Engineer: The target is the bacterial transcriptional regulatory protein SrrA: MRVLIVEDDFVGSRLMKKFLEAECFCHLAFDGREAIEAFETALLEEKPYDLMFLDIMMPEVNGIDVLKAVRDLEEQRGIAPDKGVKVIMTTAMNDADVIMEAFNARCDGYVVKPIRKEQIFEEIRNLGLLHPESP

The starting binder is a nanobody, numbered sequentially along its chain: DVQLVESGGGLVQPGGSLRLSCAASESIFRSRIMAWYRQGPGEQRELVAVIMDDGQAVYADSVKGRFTISRDNAKNMVYLLMSNLRPEDTAVYYCNRTWRDPWGQGTQVTVSS

Predicted complex (target, then binder):
């Protein structure tokens, strides 16, 4: 499984990678621009990501803007809405308006920081990305 | 199995009220977010309301002040109380945790002119 972790906090991004690296091929992006570039590069190389963890609160290009750009890129490439990358938003705040905007932009899940290993894997299982027989 | 069962739709006059219900499987309901969507004739499915596991809710502008989403975590139920219904609210209503499969059959709401 190929995962893109988008987080501007270096410690947070490395912690998430450490949680996932035994099960997943993980890439890091540290801002929204880098995330969009990584996502598009993966599409061009025909090695698309299966999952993104996407921090909402980032300077300049926030996570919701990244999500909209990702969905626009998928549409431009003819990727069916049902086949697009799975996106779990991460946030420090449980803000209803921000959550509504994220779901309206077609995220697939939502996790409040601080991020816990059990919670991450529960969300991944809920998305059907880990087989019941997997570790 | 993953199941979503919507009910409570019907034919209602403008200005009327309906209460929709959604029974979700335990695996779906354990998601921290549940939502109502609707699809009008010839339209794409659109998000109507979202409710978090702590009961916090937010609404699309078109229904704000008229619709109330609620959840009963003990019964794995989500509700949509619709009041002051308008003809433009005519749609099939669906509950889900996400914009993707699986979807239930939905429940038809028809607001007659």
């Amino acid at each position: 499984m190929r995962v893109l972790i988008v987080e501007d906090d270096f410690v947070g991004s490395r912690l998430m990678k450490k949680f996932l690296e035994a099960e997943c091929f993980c890439h890091l992006a540290f801002d929204g621009r880098e995330a969009i570039e990584a996502f598009e590069t993966a599409l061009l190389e025909e090695k698309p990501y299966d999952l993104m963890f996407l921090d909402i609160m980032m300077p300049e290009v926030n996570g919701i803007d990244v999500l909209k750009a990702v969905r626009d890129l998928e549409e431009q490439r003819g990727i069916a809405p049902d086949k697009g990358v799975k996106v779990i938003m991460t946030t420090a705040m449980n803000d209803a308006d921000v959550i509504m905007e994220a779901f309206n932009a077609r995220c697939d899940g939502y996790v409040v920081k601080p991020i816990r290993k059990e919670q991450i894997f529960e969300e991944i299982r809920n998305l059907g990305l880990l087989h019941p027989e997997s570790p | 199995d993953v199941q979503l069962v919507e009910s409570g739709g019907g034919l209602v006059q403008p200005g009327g009220s309906l209460r929709l219900s959604c029974a979700a499987s335990e695996s779906i309901f354990r998601s921290r977010i549940m939502a109502w969507y609707r699809q009008g004739p010839g339209e794409q499915r659109e998000l109507v309301a979202v409710i978090m596991d702590d009961g916090q809710a937010v609404y699309a502008d078109s229904v704000k002040g008229r619709f109330t989403i609620s959840r009963d975590n003990a019964k794995n139920m989500v509700y949509l109380l619709m009041s002051n219904l308008r003809p433009e609210d005519t749609a099939v209503y669906y509950c889900n945790r996400t914009w993707r499969d699986p979807w239930g059959q939905g429940t038809q709401v028809t607001v007659s002119s």

How does it sit?

Analyst: All structures and binding changes here are computed predictions, not measurements. Binder I33 in CDR1, framework L47, and V50, M52 and V58 in CDR2 cover a target helix bearing A96, I99, M100 and F103. In CDR3, T98, W99 and R100 gather around target D108, in a loop.

Engineer: What does Y59V do? This CDR2 tyrosine only grazes target M100.

Analyst: Predicted affinity increases, and the mutant becomes the template for further mutations. Valine also just grazes M100, but binder R100 is no longer close to the positive target K86, so the benefit may be indirect.

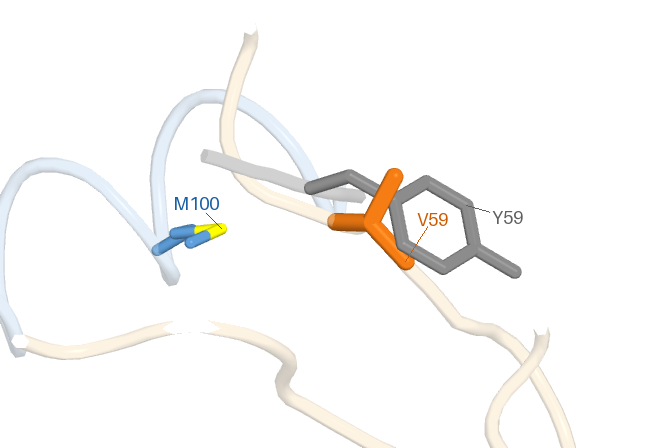
Y59V beside target M100, with the old side chain gray, the new one orange and target residues blue. Only one of the repeated predictions is pictured each time, with dashes for its possible hydrogen bonds; the text counts only contacts that most of the models share.

Engineer: And V59I, at that same glancing contact?

Analyst: It is predicted to destabilize the complex, so valine stays. Isoleucine makes no more of target M100, and binder R100 is again near target K86, possibly restoring some repulsion.

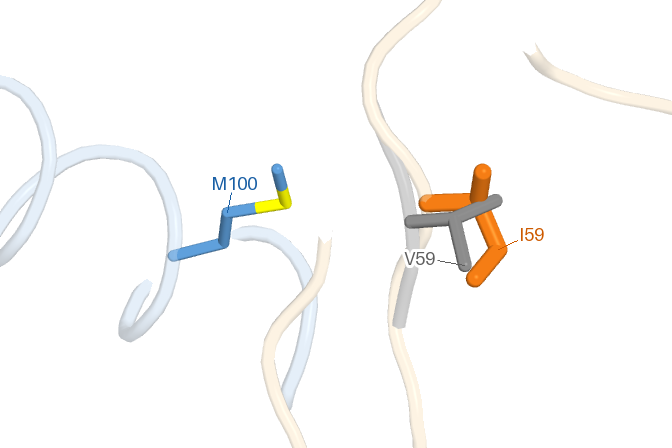
V59I beside target M100.

Engineer: R30 in CDR1 brushes target N126. What about R30Y?

Analyst: Predicted affinity decreases. Tyrosine is equally peripheral, and binder D101 is no longer near the like charge of target D82. These contacts don't explain the loss.

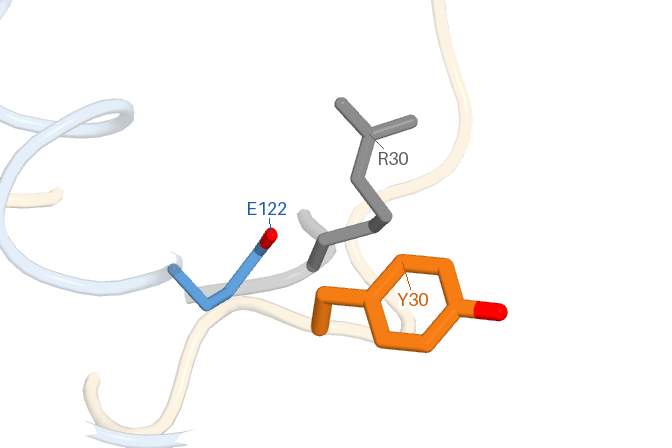
R30Y near target E122, with the old binder laid onto the new pose.

Engineer: Binder V50 rests against target M100. How does V50G fare?

Analyst: The mutation is predicted to destabilize the complex. Glycine hardly reaches M100, and binder L47 loses target F103. Removing the side chain probably leaves the hydrophobic patch less well filled, although binder I33 now meets M100.

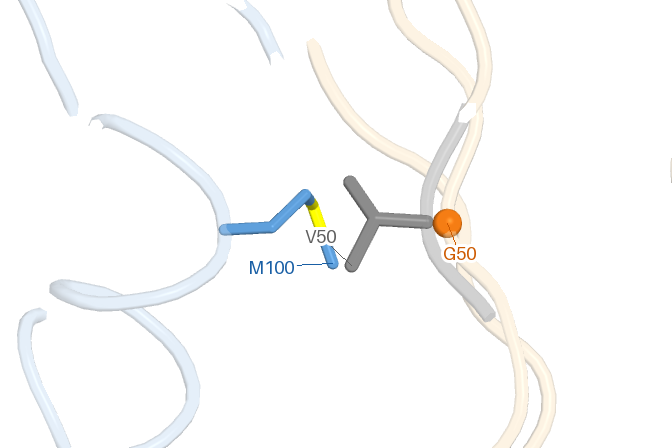
V50G beside target M100.

Engineer: Binder R32 lies against target Y110 and E123. What happens with R32K?

Analyst: Predicted affinity is about the same, and the template keeps arginine. Lysine retains only a faint contact with E123, suggesting that arginine's packing adds little in this template.

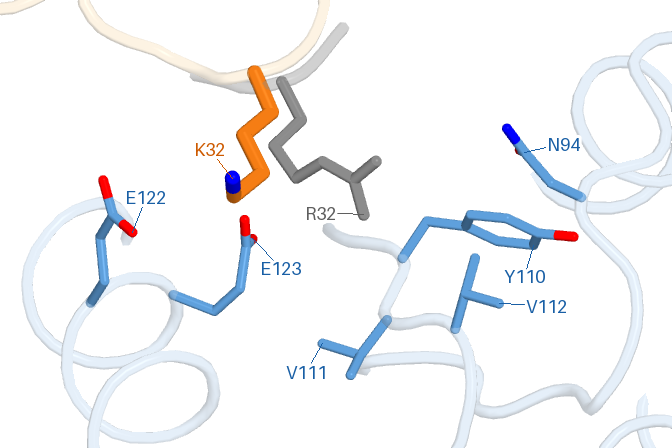
R32K among target residues including Y110, E122 and E123.

Engineer: And W99H? The tryptophan touches target P81 and R106, and hydrogen-bonds to target D108 and the R106 backbone.

Analyst: This is predicted to stabilize the complex, and H99 joins V59 in the template. Histidine keeps both bonds and the R106 contact while giving up P81. The smaller, more polar ring may suit this charged loop better.

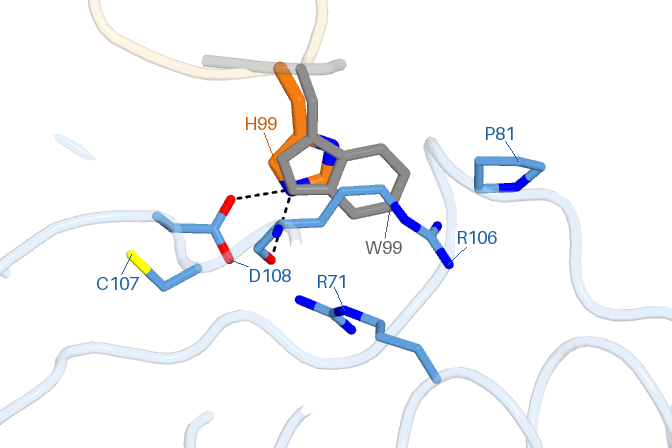
W99H with target P81, R106, C107 and D108.

Engineer: Binder D101 touches target D82, acid beside acid, and bonds to it through its own backbone. What does D101R do?

Analyst: Predicted affinity hardly moves, so aspartate stays. Arginine keeps the contact and bond without the like charge, but binder H99 loses its hydrogen bonds to target R106 and D108. The effects may cancel.

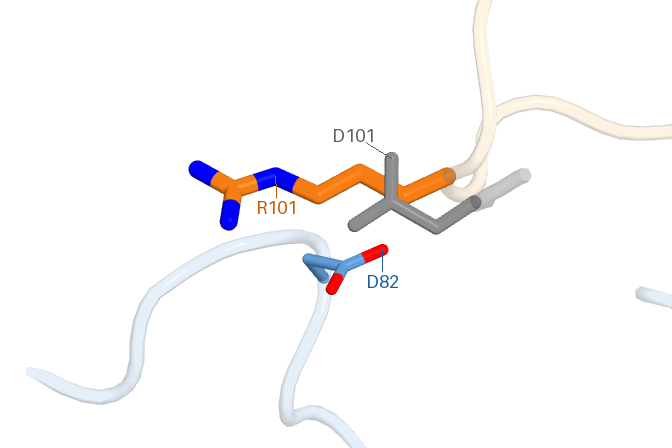
D101R beside target D82.

Engineer: Binder I33 leans on target F103. How about I33N?

Analyst: Predicted affinity increases, and N33 enters the template. Asparagine still meets F103, while its neighbors adjust: binder V50 trades target M100 for F103, binder R32 trades packing against target Y110 for a bond to its backbone, and binder Q56 gains a bond to target N94. The gain may come from this rearrangement.

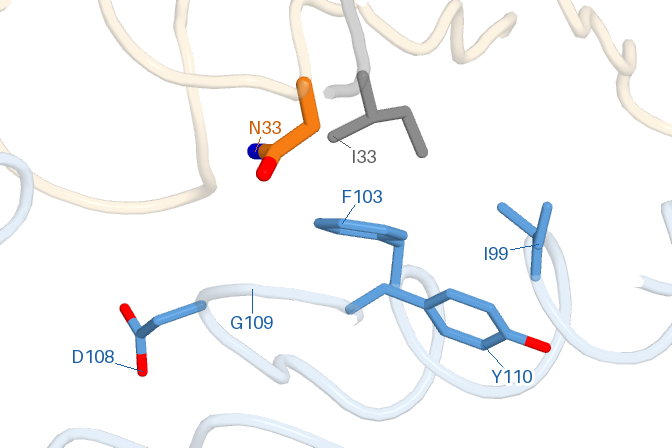
I33N with target I99, F103 and Y110.

Engineer: Binder R97 hydrogen-bonds to the backbone of target N126. What follows from R97V?

Analyst: Predicted affinity decreases. Valine finds no lasting contact. Binder S31 and R32 bond to N126 instead, but R32 loses its bond to target Y110, and binder R100 no longer packs against target D108. Arginine's reach probably helps hold both loops in place.

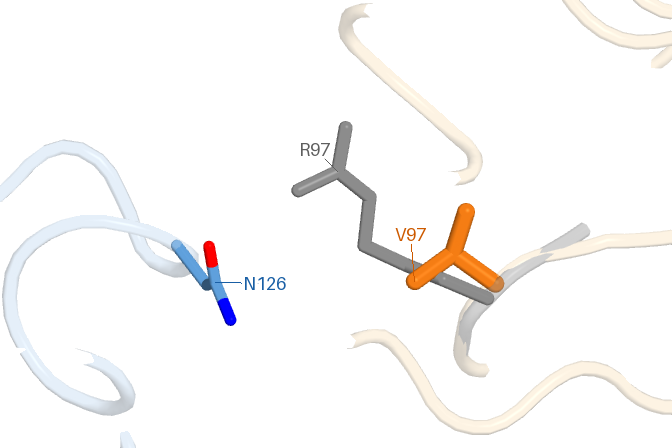
R97V beside target N126.

Engineer: Binder R100 forms a salt bridge with target D108, lies along target K86, and bonds to the target backbone at D82, G84 and V85. What about R100N?

Analyst: Predicted affinity decreases sharply. Asparagine hydrogen-bonds to target R106 and D108, but the salt bridge and original backbone bonds are gone. A short, neutral amide apparently cannot replace them.

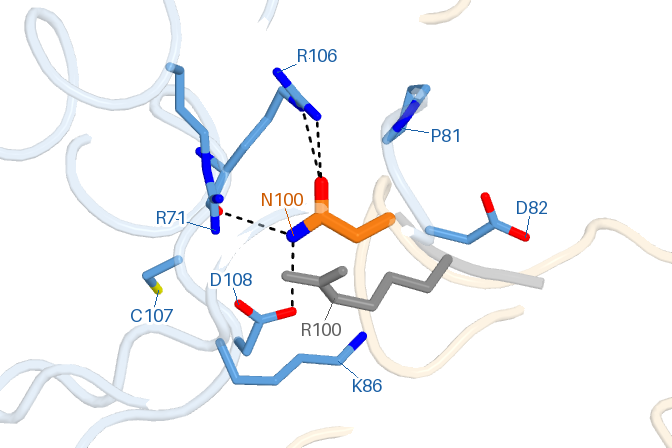
R100N with target D82, K86, R106 and D108.

Engineer: Binder V58 nestles against target A96, I99 and M100. And V58L?

Analyst: It is predicted to destabilize the complex greatly. Leucine touches the same residues, but binder M52 and Q56 lose target I99, and binder T98 loses target D108. The extra bulk may push its neighbors off the target.

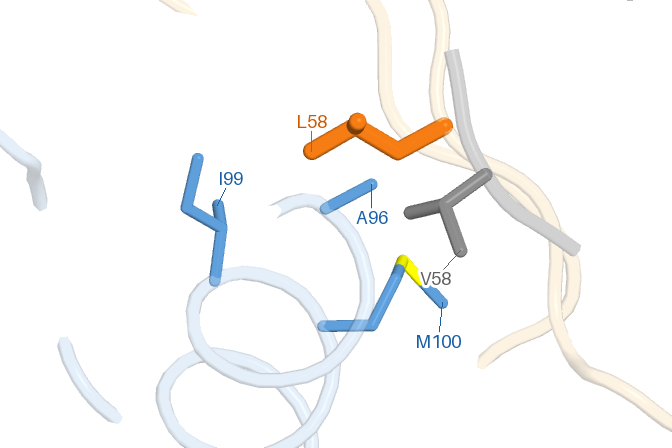
V58L with target A96, I99 and M100.

Engineer: What does R100K do, where arginine holds target D108 and the nearby backbone?

Analyst: There is a large decrease in predicted affinity. Lysine makes neither the salt bridge nor the backbone bonds, and sits near the positive target K86. Charge alone seems insufficient: arginine's flat guanidinium group can donate hydrogen bonds over a wider span.

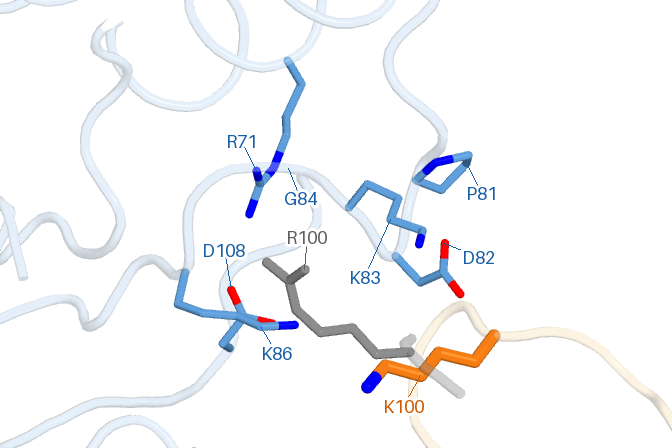
R100K with target D82, G84, K86 and D108.

Engineer: Binder T98 sits against target D108. How does T98R fare?

Analyst: Predicted affinity decreases steeply. Instead of pairing with D108, arginine reaches target L127 and the backbone of target N126, where binder R97 loses its bond. It is probably too long for threonine's place.

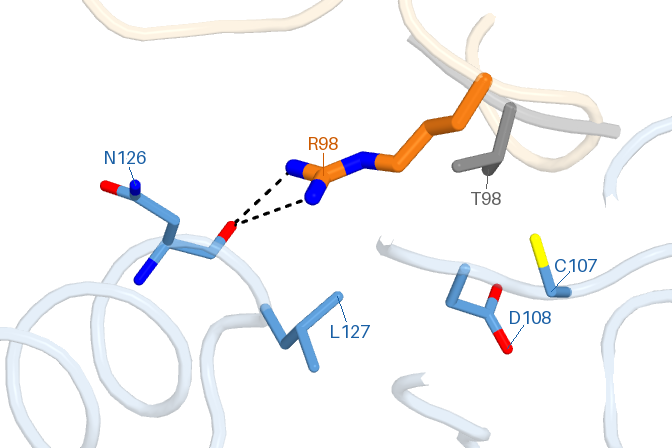
T98R with target D108, N126 and L127.

Engineer: And T98L, at that same contact with target D108?

Analyst: This is predicted to destabilize the complex severely. The pose shifts, with leucine against target I99, F103 and Y110. Binder N33 loses F103, and binder L47 loses target N104. Leucine may favor the hydrophobic patch at the expense of the wider fit.

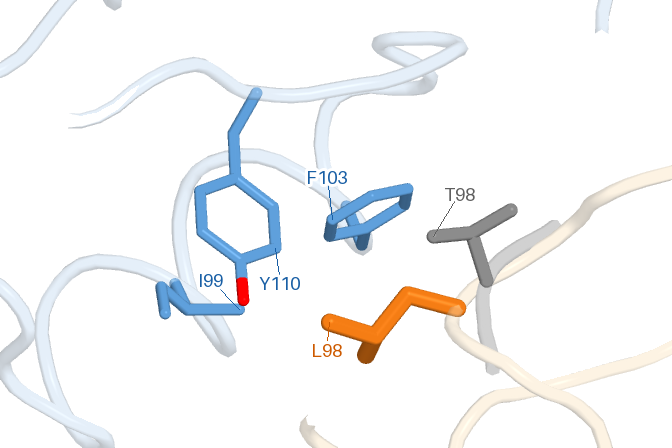
T98L with target I99, F103 and Y110, the old binder laid onto the new pose.

Engineer: Binder N33 contacts target F103. What happens with N33M?

Analyst: Predicted affinity decreases substantially. Methionine keeps that contact, but binder V50, Q56 and T98 lose target F103, I99 and D108, respectively. Since asparagine also outperforms isoleucine, a compact polar residue may let the neighbors settle best.

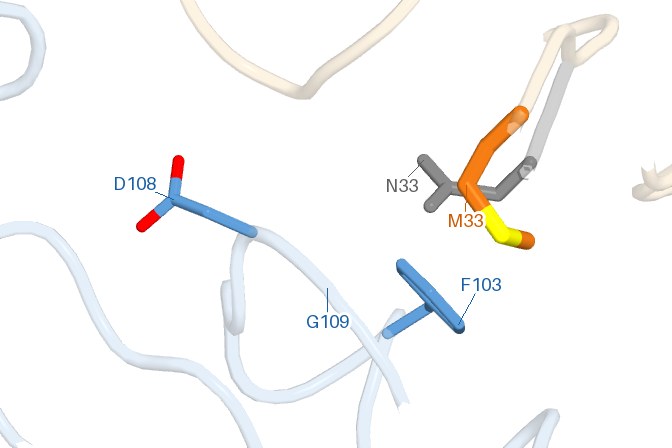
N33M with target F103, D108 and G109.

Engineer: What about T98D, replacing the threonine that touches target D108?

Analyst: The mutant's predicted affinity is far lower. Aspartate puts a negative charge beside D108, and binder R32 loses its bond to target Y110. Repulsion likely outweighs a new salt bridge from R32 to target E123.

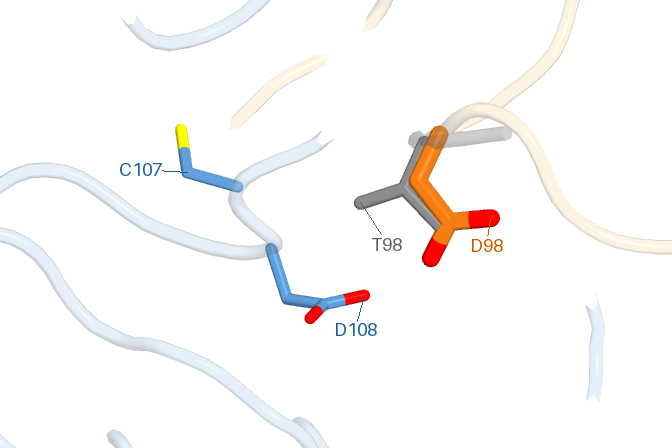
T98D with target C107 and D108.

Engineer: And R100D, in place of the arginine paired with target D108?

Analyst: It is predicted to destabilize the complex heavily. No reliable binding arrangement emerges, so there are no contacts to interpret. Plausibly, aspartate both repels D108 and cannot donate arginine's hydrogen bonds.

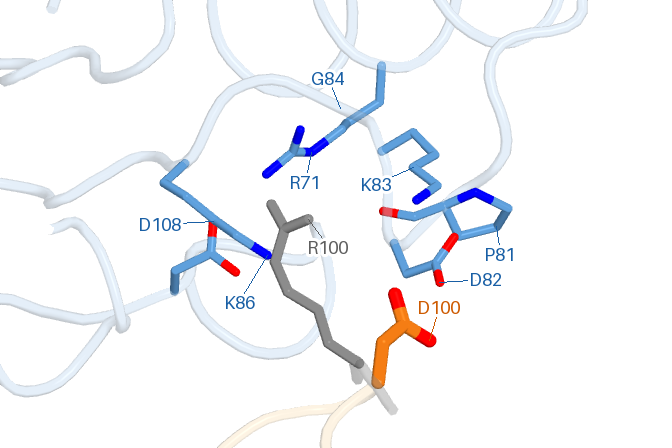
R100D with target D82, G84, K86 and D108.

Engineer: Which design comes out best overall?

Analyst: Y59V/W99H/I33N, with a confidently modelled interface and a large increase in predicted affinity over the start: DVQLVESGGGLVQPGGSLRLSCAASESIFRSRNMAWYRQGPGEQRELVAVIMDDGQAVVADSVKGRFTISRDNAKNMVYLLMSNLRPEDTAVYYCNRTHRDPWGQGTQVTVSS

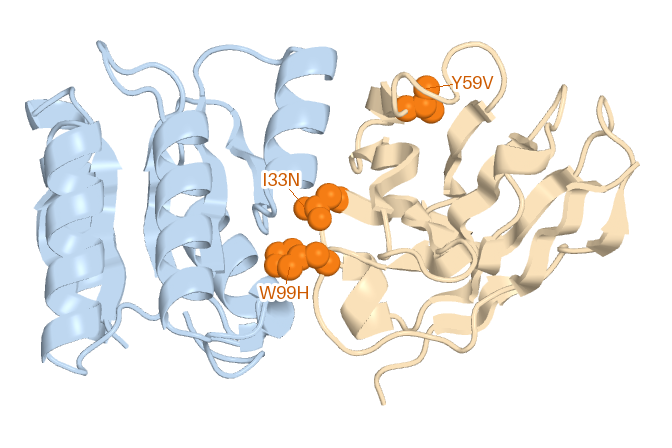
The final complex, with the target pale blue, the binder pale orange and the Y59V/W99H/I33N side chains as orange spheres.

Engineer: So what does this target want from a binder?

Analyst: The predictions favor a polar anchor beside a closely fitted hydrophobic patch. The anchor is binder R100, which pairs with target D108 and bonds to the target backbone at D82, G84 and V85. Around it in CDR3, they favor small, uncharged threonine at 98, histidine over tryptophan at 99, and arginine at 97 to reach target N126.

Over the target helix from A96 to F103, they favor hydrophobic cover from binder L47, V50 and V58, with compact, polar asparagine at binder position 33. Valine does best of the residues tried at binder position 59, perhaps indirectly.

In the binder, they argue against replacing R100, even with lysine, against charge or bulk at 98, longer side chains at 33 or 58, and glycine at 50. Keeping a residue's own contacts is not enough if its neighbors lose theirs.